Mutational analysis of a minibinder designed against 8-oxo-dGTP diphosphatase

The target, 8-oxo-dGTP diphosphatase, has the sequence: MKVIKVVAAIIHEDHKILIAKRNYGEFDGLFEFPGGKVEPGETGEEAIVREIQEEMHVDIAVERFYTNVQYDYPTFHLDMDCYLCHLEDHHLKLDAHSEVKWIDHDDPSIKWCPADTFVINTLIERGF

The starting design, a 77-residue minibinder, has the sequence: QLSEEERKKIREEYARLRKIQKREIYAWLEKHGITLAQLRTAAEKMGFPGQGYDLDFFEFFKDPENRKRILEIVRSQ

Structure prediction before any mutation:
Amino acid sequence: MKVIKVVAAIIHEDHKILIAKRNYGEFDGLFEFPGGKVEPGETGEEAIVREIQEEMHVDIAVERFYTNVQYDYPTFHLDMDCYLCHLEDHHLKLDAHSEVKWIDHDDPSIKWCPADTFVINTLIERGF
Amino acid sequence: QLSEEERKKIREEYARLRKIQKREIYAWLEKHGITLAQLRTAAEKMGFPGQGYDLDFFEFFKDPENRKRILEIVRSQ
């Protein structure tokens, strides 16, 4: 099975985290932690900074590695490293998402992409 | 094992390619009056599970037959 290596940002501010609603494909309308593929020559931290600039047009600073998610989709295996980050500016422009939310708790109205369920669960376990 | 200097050169080359290829994609989207979301949805239906503007997506996009099929999918919806 093909492995796709991705990175995701857990962007936090004032005890809230940023989540984003996908605007395309099978998971259109589901929430995720924004991110994307690691490209040649990049560390995971370099990749997540680039991905957030590309998708949301904002600069972030990476604070630390947070968790890893391993998830099997029908046609590929996802290997996702998640980094705790903060915004360096707030002028978001959304290319890949229909909306963003700042949340301080999970609730039933939030419909998650499958792999991102593990991220929110880890956040809750660690006191989010 | 790549040195930091070698990694930097690779990153800069890929950044240059991404900028050129992104410009080509947006020109094509504007020409055909479709959105990036429509393009990505059509590509996914064609079996490409791309995430954003990575270089694998650009290789898929460069194929004229893939572009033709994308337009067929978008316009059938």

The site combines charged, aromatic and exposed backbone surfaces. The binder's first helix lies along the target's E39–T43 loop and the neighbouring helix bearing E46, R50 and E54. Its second helix meets the target's N23–E26 loop, and the binder loop that follows reaches target residues Y24, K37 and F76.

Nothing here is measured: all structures and effects on binding are computed predictions. Each variant is compared with its parent, the best design up to that point. Mutated positions always belong to the binder.

1. Relative to the starting design, I to V at position 10 with A to V at position 37 is predicted to bind worse. In the parent, I10 on the first helix rests on target P40 and G41, and A37 on the second rests on target N23. The variant has no reliable pose, so the effects of shortening one side chain and enlarging the other cannot be separated. The parent is kept.

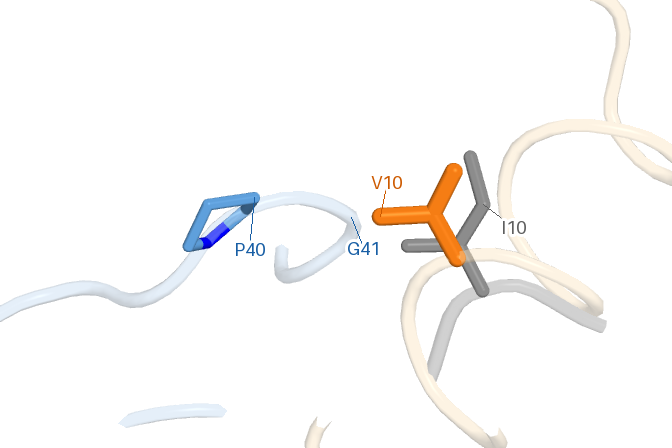
I to V at position 10 beside target P40 and G41, with the old side chain in gray, the new one in orange and target residues in blue. These views use one predicted model apiece and draw its polar contacts as dashes; some don't hold up in repeat predictions, and the text doesn't count them.

2. The computed verdict on E to H at position 44 is reduced binding. E44, on the second helix, lies against target G25 and hydrogen-bonds to the backbone of E26, despite sharing that residue's charge. Histidine removes the like charge, but its placement is uncertain. The backbone bond may be worth more than the repulsion costs, and E44 stays.

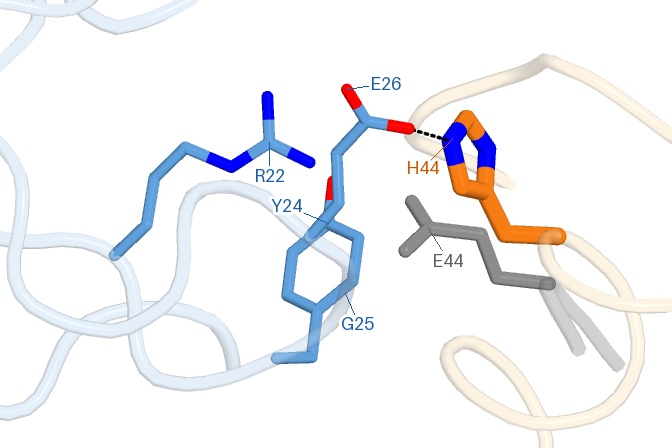
E to H at position 44, with target R22, Y24, G25 and E26.

3. The next variant combines R to I at position 7 with E to W at position 44. It is predicted to bind far more weakly than the parent and is discarded. R7, on the first helix, hydrogen-bonds to the backbone of target G41 and forms a salt bridge with E46. Isoleucine can do neither, and tryptophan lacks the carboxylate of E44. No dependable pose emerges, plausibly because both helices lose a polar anchor.

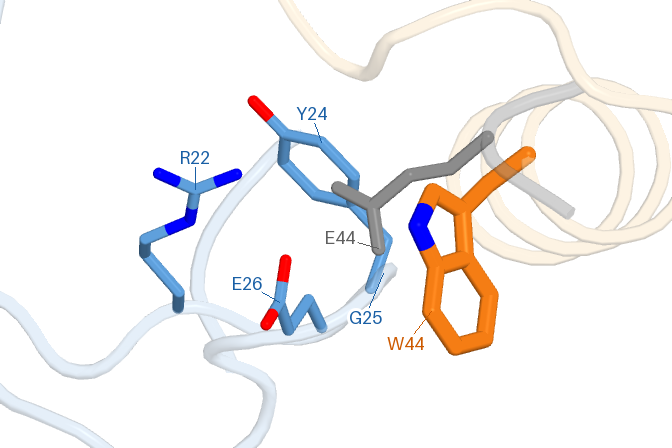
E to W at position 44, with target R22, Y24, G25 and E26.

4. The predicted effect of R to Q at position 7 with R to I at position 11 is strongly negative. These arginines sit one helical turn apart, and both engage the target's G41 backbone and E46 carboxylate. The variant cannot be placed with confidence, but neither replacement carries a charge to pair with E46, which is a likely cause. Both arginines stay.

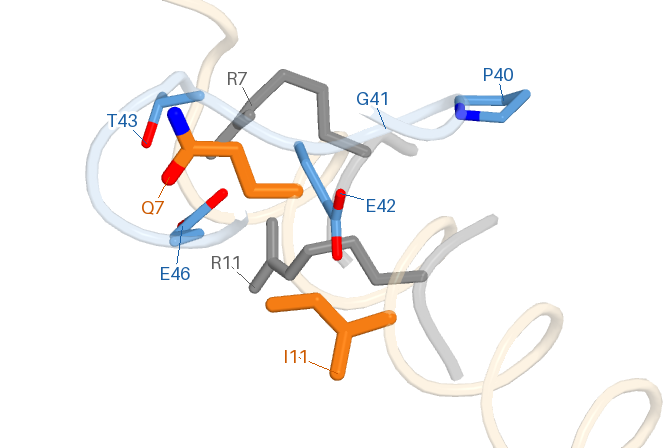
R to Q at position 7 and R to I at position 11, laid onto the parent's pose beside target P40, G41, E42, T43 and E46.

5. Relative to the parent, R to F at position 40 with E to A at position 44 is expected to bind worse. R40, on the second helix, both rests on and hydrogen-bonds to target Y24, whereas phenylalanine keeps only the packing. Alanine merely grazes target E26, and binder G50 loses its backbone bond to Y24. Weaker attachment to this loop may explain the result, and neither mutation is kept.

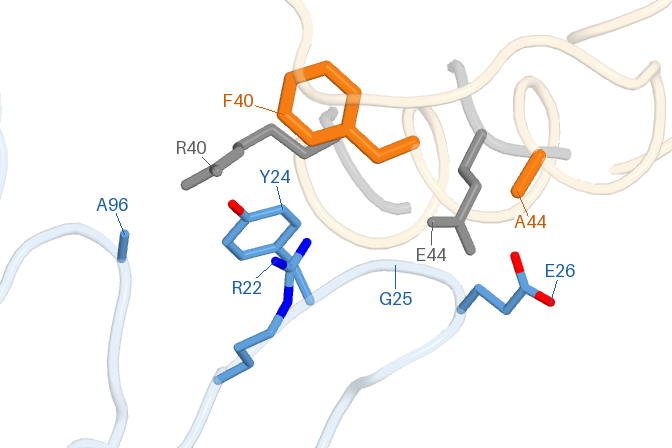
R to F at position 40 and E to A at position 44, with target R22, Y24, G25, E26 and A96.

6. The computed verdict on I to W at position 10 with R to K at position 11 is reduced binding. Tryptophan may be too bulky against target P40 and G41. Lysine preserves the charge but lacks the broad guanidinium group with which R11 can reach both G41 and E46. With no trustworthy pose, either explanation remains possible, and the parent stands.

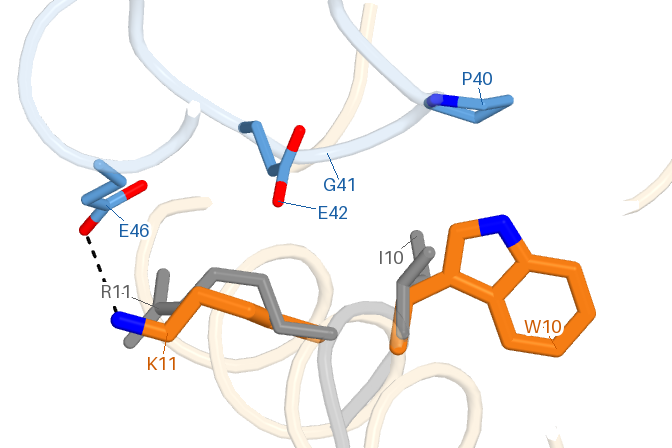
I to W at position 10 and R to K at position 11, with target P40, G41, E42 and E46.

7. Another variant pairs L to E at position 36 with P to I at position 49. It is predicted to bind about as strongly as the parent. Position 36, on the second helix, gives up only a faint contact with target D95. In the loop, I49 keeps proline's packing on target F76, adds I4, and bonds through its backbone to K37. Binder Q51 gains a hydrogen bond to target E32, while G50 loses its bond to Y24. The changes appear to balance, and the parent is retained.

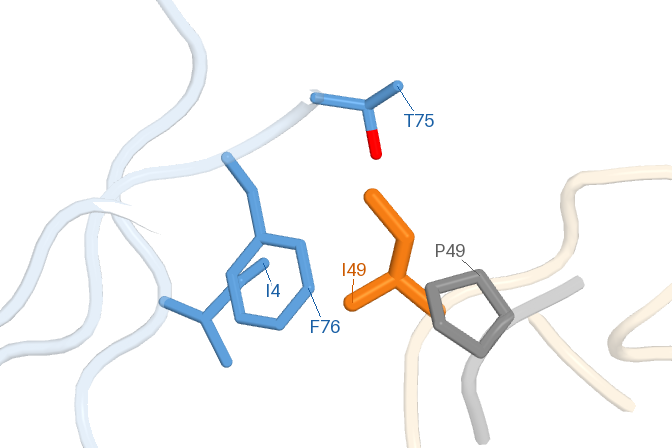
P to I at position 49, with target I4, T75 and F76.

8. The predicted effect of G to Y at position 50 is neutral. The loop glycine's backbone bond to target Y24 disappears, and tyrosine only brushes that residue. The loop thus appears to tolerate a large ring that finds little to contact. The mutation is not adopted.

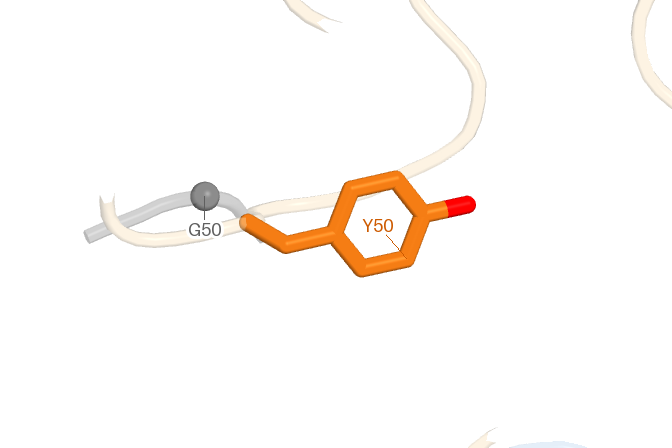
G to Y at position 50, with no target residue near enough to be drawn.

9. Relative to the parent, R to K at position 40 is predicted to bind better. Lysine still lies against target Y24 but lacks arginine's hydrogen bond, so the contacts do not explain the gain. A flexible, positively charged side chain is nonetheless a reasonable partner for an aromatic ring. The K40 variant becomes the parent.

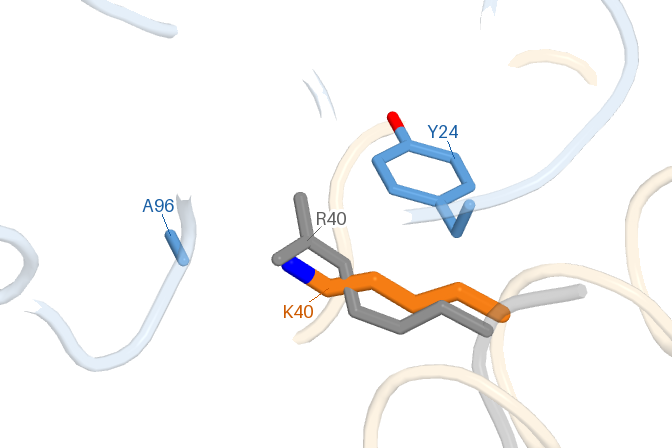
R to K at position 40, with target Y24 and A96.

10. The computed verdict on K to F at position 40 with Q to E at position 51 is reduced binding. F40 still packs on target Y24, and loop residue 51 moves from glancing contacts with Y24, G36 and K37 to packing on K37. Binder E44 now presses on the like-charged target E26, and binder T41 loses its packing on G25. The second helix may sit less well without lysine, although E51 could also be responsible. Neither mutation is kept.

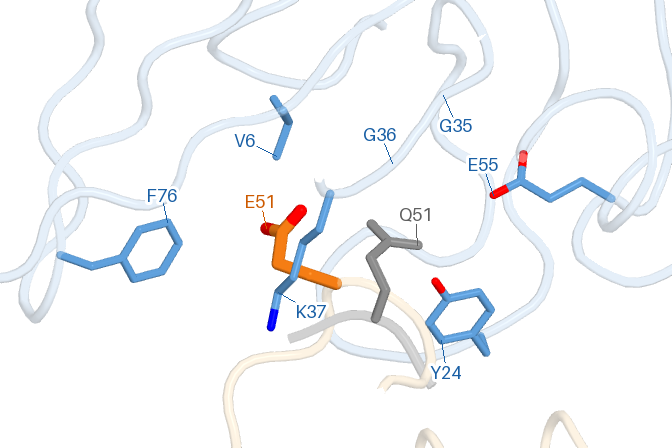
Q to E at position 51, with target V6, Y24, G35, G36, K37, E55 and F76.

11. A further variant carries R to V at position 11 alone. It is predicted to bind more weakly than the parent. Valine still touches target G41 and E42 but loses all contact with E46 and the hydrogen bond to G41. Binder I10 also slips off target G41, and P49 off I4. This isolated mutation suggests that packing cannot replace arginine's reach and charge, and R11 stays.

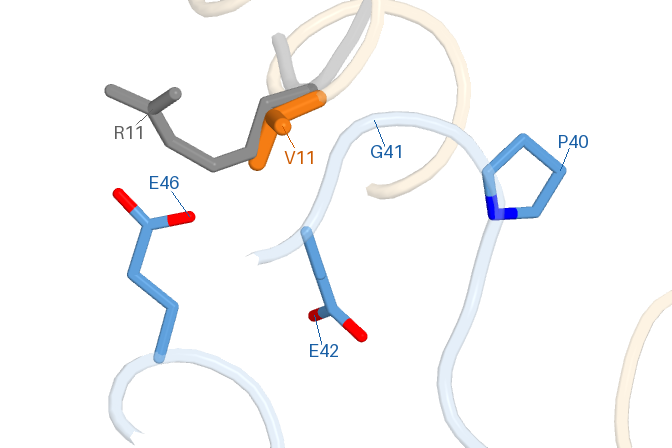
R to V at position 11, with target P40, G41, E42 and E46.

12. The predicted effect of R to F at position 7 with D to E at position 54 is strongly negative, and the pair is discarded. Phenylalanine cannot reproduce arginine's bonds to target G41 and E46. Glutamate keeps the charge of D54 but lengthens the loop side chain that pairs with target K37. The pose is unresolved. Every variant lacking R7 fares very poorly, which implicates that residue, although each carries a second mutation.

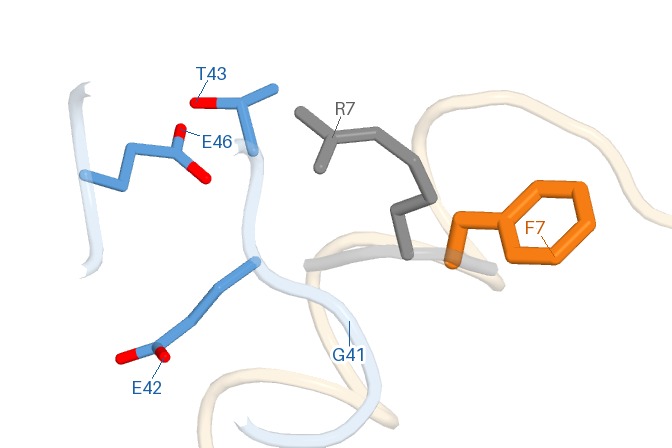
R to F at position 7, laid onto the parent's pose beside target G41, E42, T43 and E46.

13. Relative to the K40 parent, G to Y at position 50 is expected to bind about the same. Here glycine only grazes target Y24, and tyrosine forms a backbone bond to it, the reverse of variant 8. That bond therefore seems to count for little, and the parent is unchanged.

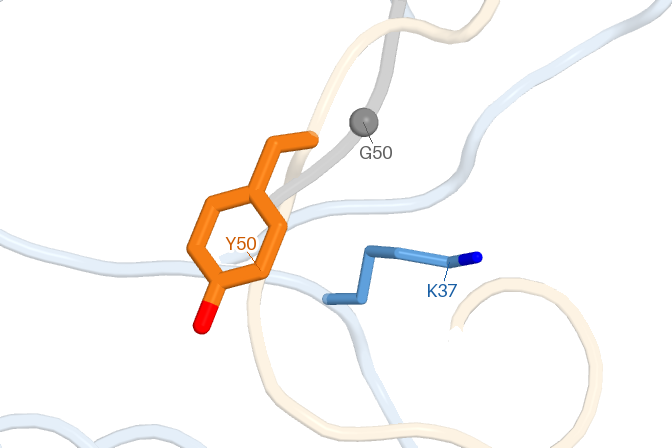
G to Y at position 50, with target K37.

14. The computed verdict on K to M at position 40 with Q to E at position 51 is reduced binding. Methionine maintains packing on target Y24, while E51 rests on K37 and gains a salt bridge with R22. As in variant 10, binder T41 loses its packing on target G25. Both variants remove the charge at position 40 and introduce E51, so the cause remains ambiguous, but the new salt bridge appears not to compensate. The parent stands.

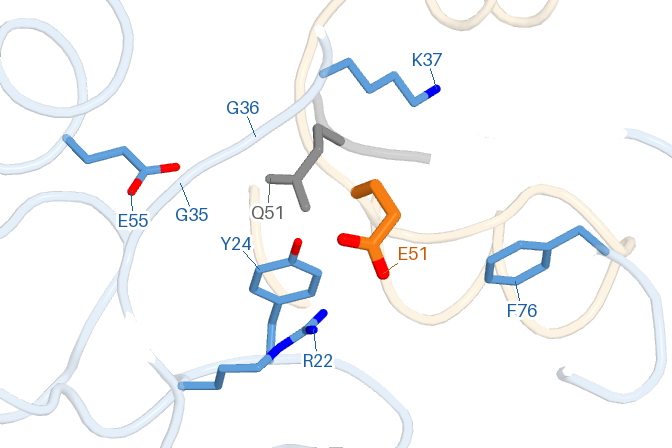
Q to E at position 51, with target R22, Y24, G35, G36, K37, E55 and F76.

15. The next variant carries I to V at position 10 alone. It is predicted to bind about as strongly as the parent, which is retained. Valine covers target P40 and G41 as isoleucine does. This points to valine at position 37 as the likelier difficulty in variant 1, although the two variants have different parents.

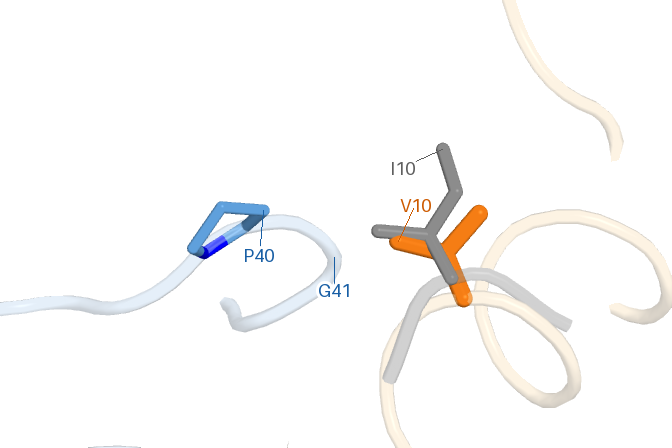
I to V at position 10, with target P40 and G41.

16. The predicted effect of G to Y at position 50 with Q to F at position 51 is positive. Y50 now packs against target I4, V6, K37 and L78, a largely nonpolar surface suited to a ring, and its backbone bonds to K37. F51, like the glutamine before it, only skims target Y24. Binder P49 loses its packing on I4, and D54 its packing on K37. Since tyrosine alone is neutral in this parent, F51 may help by repositioning the loop. Both mutations are carried forward.

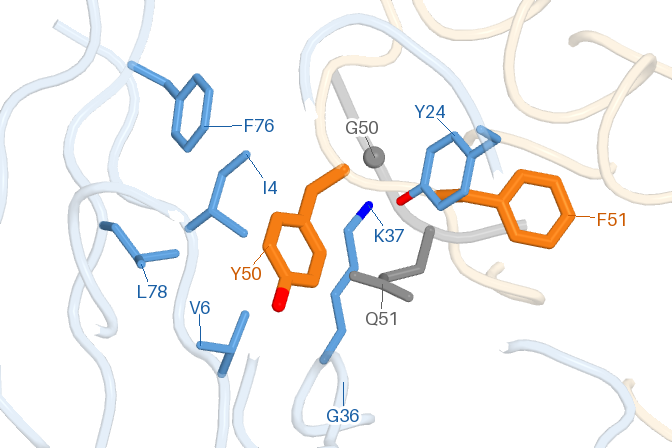
G to Y at position 50 and Q to F at position 51, with target I4, V6, Y24, G36, K37, F76 and L78.

17. Relative to the new parent, I to E at position 20 with Y to F at position 50 is predicted to bind about the same. Position 20, on the first helix, makes no stable target contact in either form. F50 gives up tyrosine's packing and its bond to K37, bonding instead through its backbone to target Y24. The contacts do not explain why this costs so little, which cautions against crediting the previous gain to Y50 packing alone. The parent is kept.

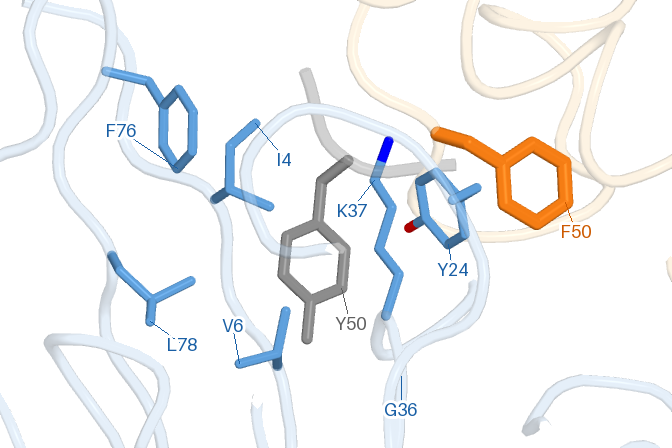
Y to F at position 50, with target I4, V6, Y24, G36, K37, F76 and L78.

18. The computed verdict on H to N at position 32 with F to A at position 57 is greatly improved binding. Neither position, on the first and third helices respectively, has a lasting target contact before or after. Elsewhere, binder R18 gains a salt bridge with target E51, R7 packs on G41, and P49 returns to I4, while R11 loses its hydrogen bond to G41. The smaller side chains may let the helices settle differently, but the effect appears indirect and cannot be assigned to either mutation. Both are adopted.

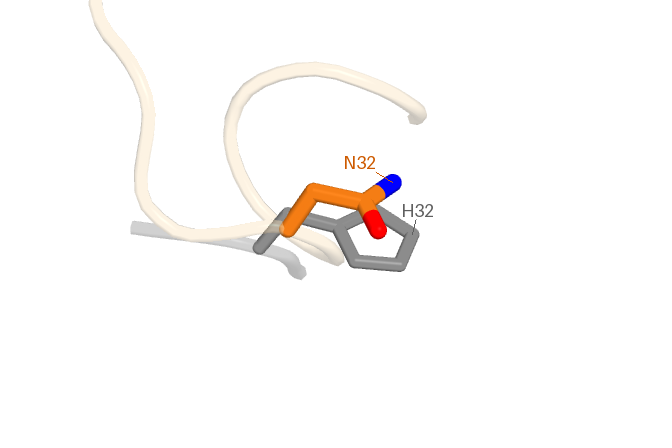
H to N at position 32, with no target residue near enough to be drawn.

Variant 18 is the best design overall, with a confidently modelled interface and far better predicted binding than the start. It carries N32, K40, Y50, F51 and A57, and its sequence is: QLSEEERKKIREEYARLRKIQKREIYAWLEKNGITLAQLKTAAEKMGFPYFGYDLDAFEFFKDPENRKRILEIVRSQ

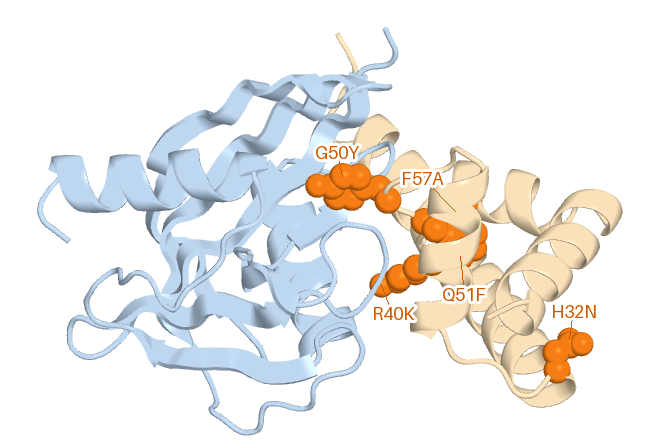
The whole final complex, with the target in pale blue, the binder in pale orange and the side chains that differ from the start as orange spheres.

The predictions favor a binder that meets this target's acidic patch with long, positively charged side chains. R7 and R11 pair with target E46, and R18, never mutated, pairs with E39, E51 and E54. Isoleucine or valine suffices at position 10 to cover target P40 and G41, alongside binder Y14. On the second helix, the preferred residues are lysine at position 40 against target Y24 and glutamate at position 44 against the G25–E26 backbone, with binder T41 and a small A37 completing the contact.

In the binder loop, the models favor aromatic residues at positions 50 and 51 together, with P49 and Y50 covering the nonpolar surface around target I4 and F76, and D54 paired with K37. The smaller N32 and A57, away from direct contact, are also favored as a pair. The predictions argue most clearly against replacing R11 or E44, and against losing R7. On evidence from paired mutations only, they also disfavor a bulky residue at position 10, valine at 37, an uncharged side chain at 40 and glutamate at 51.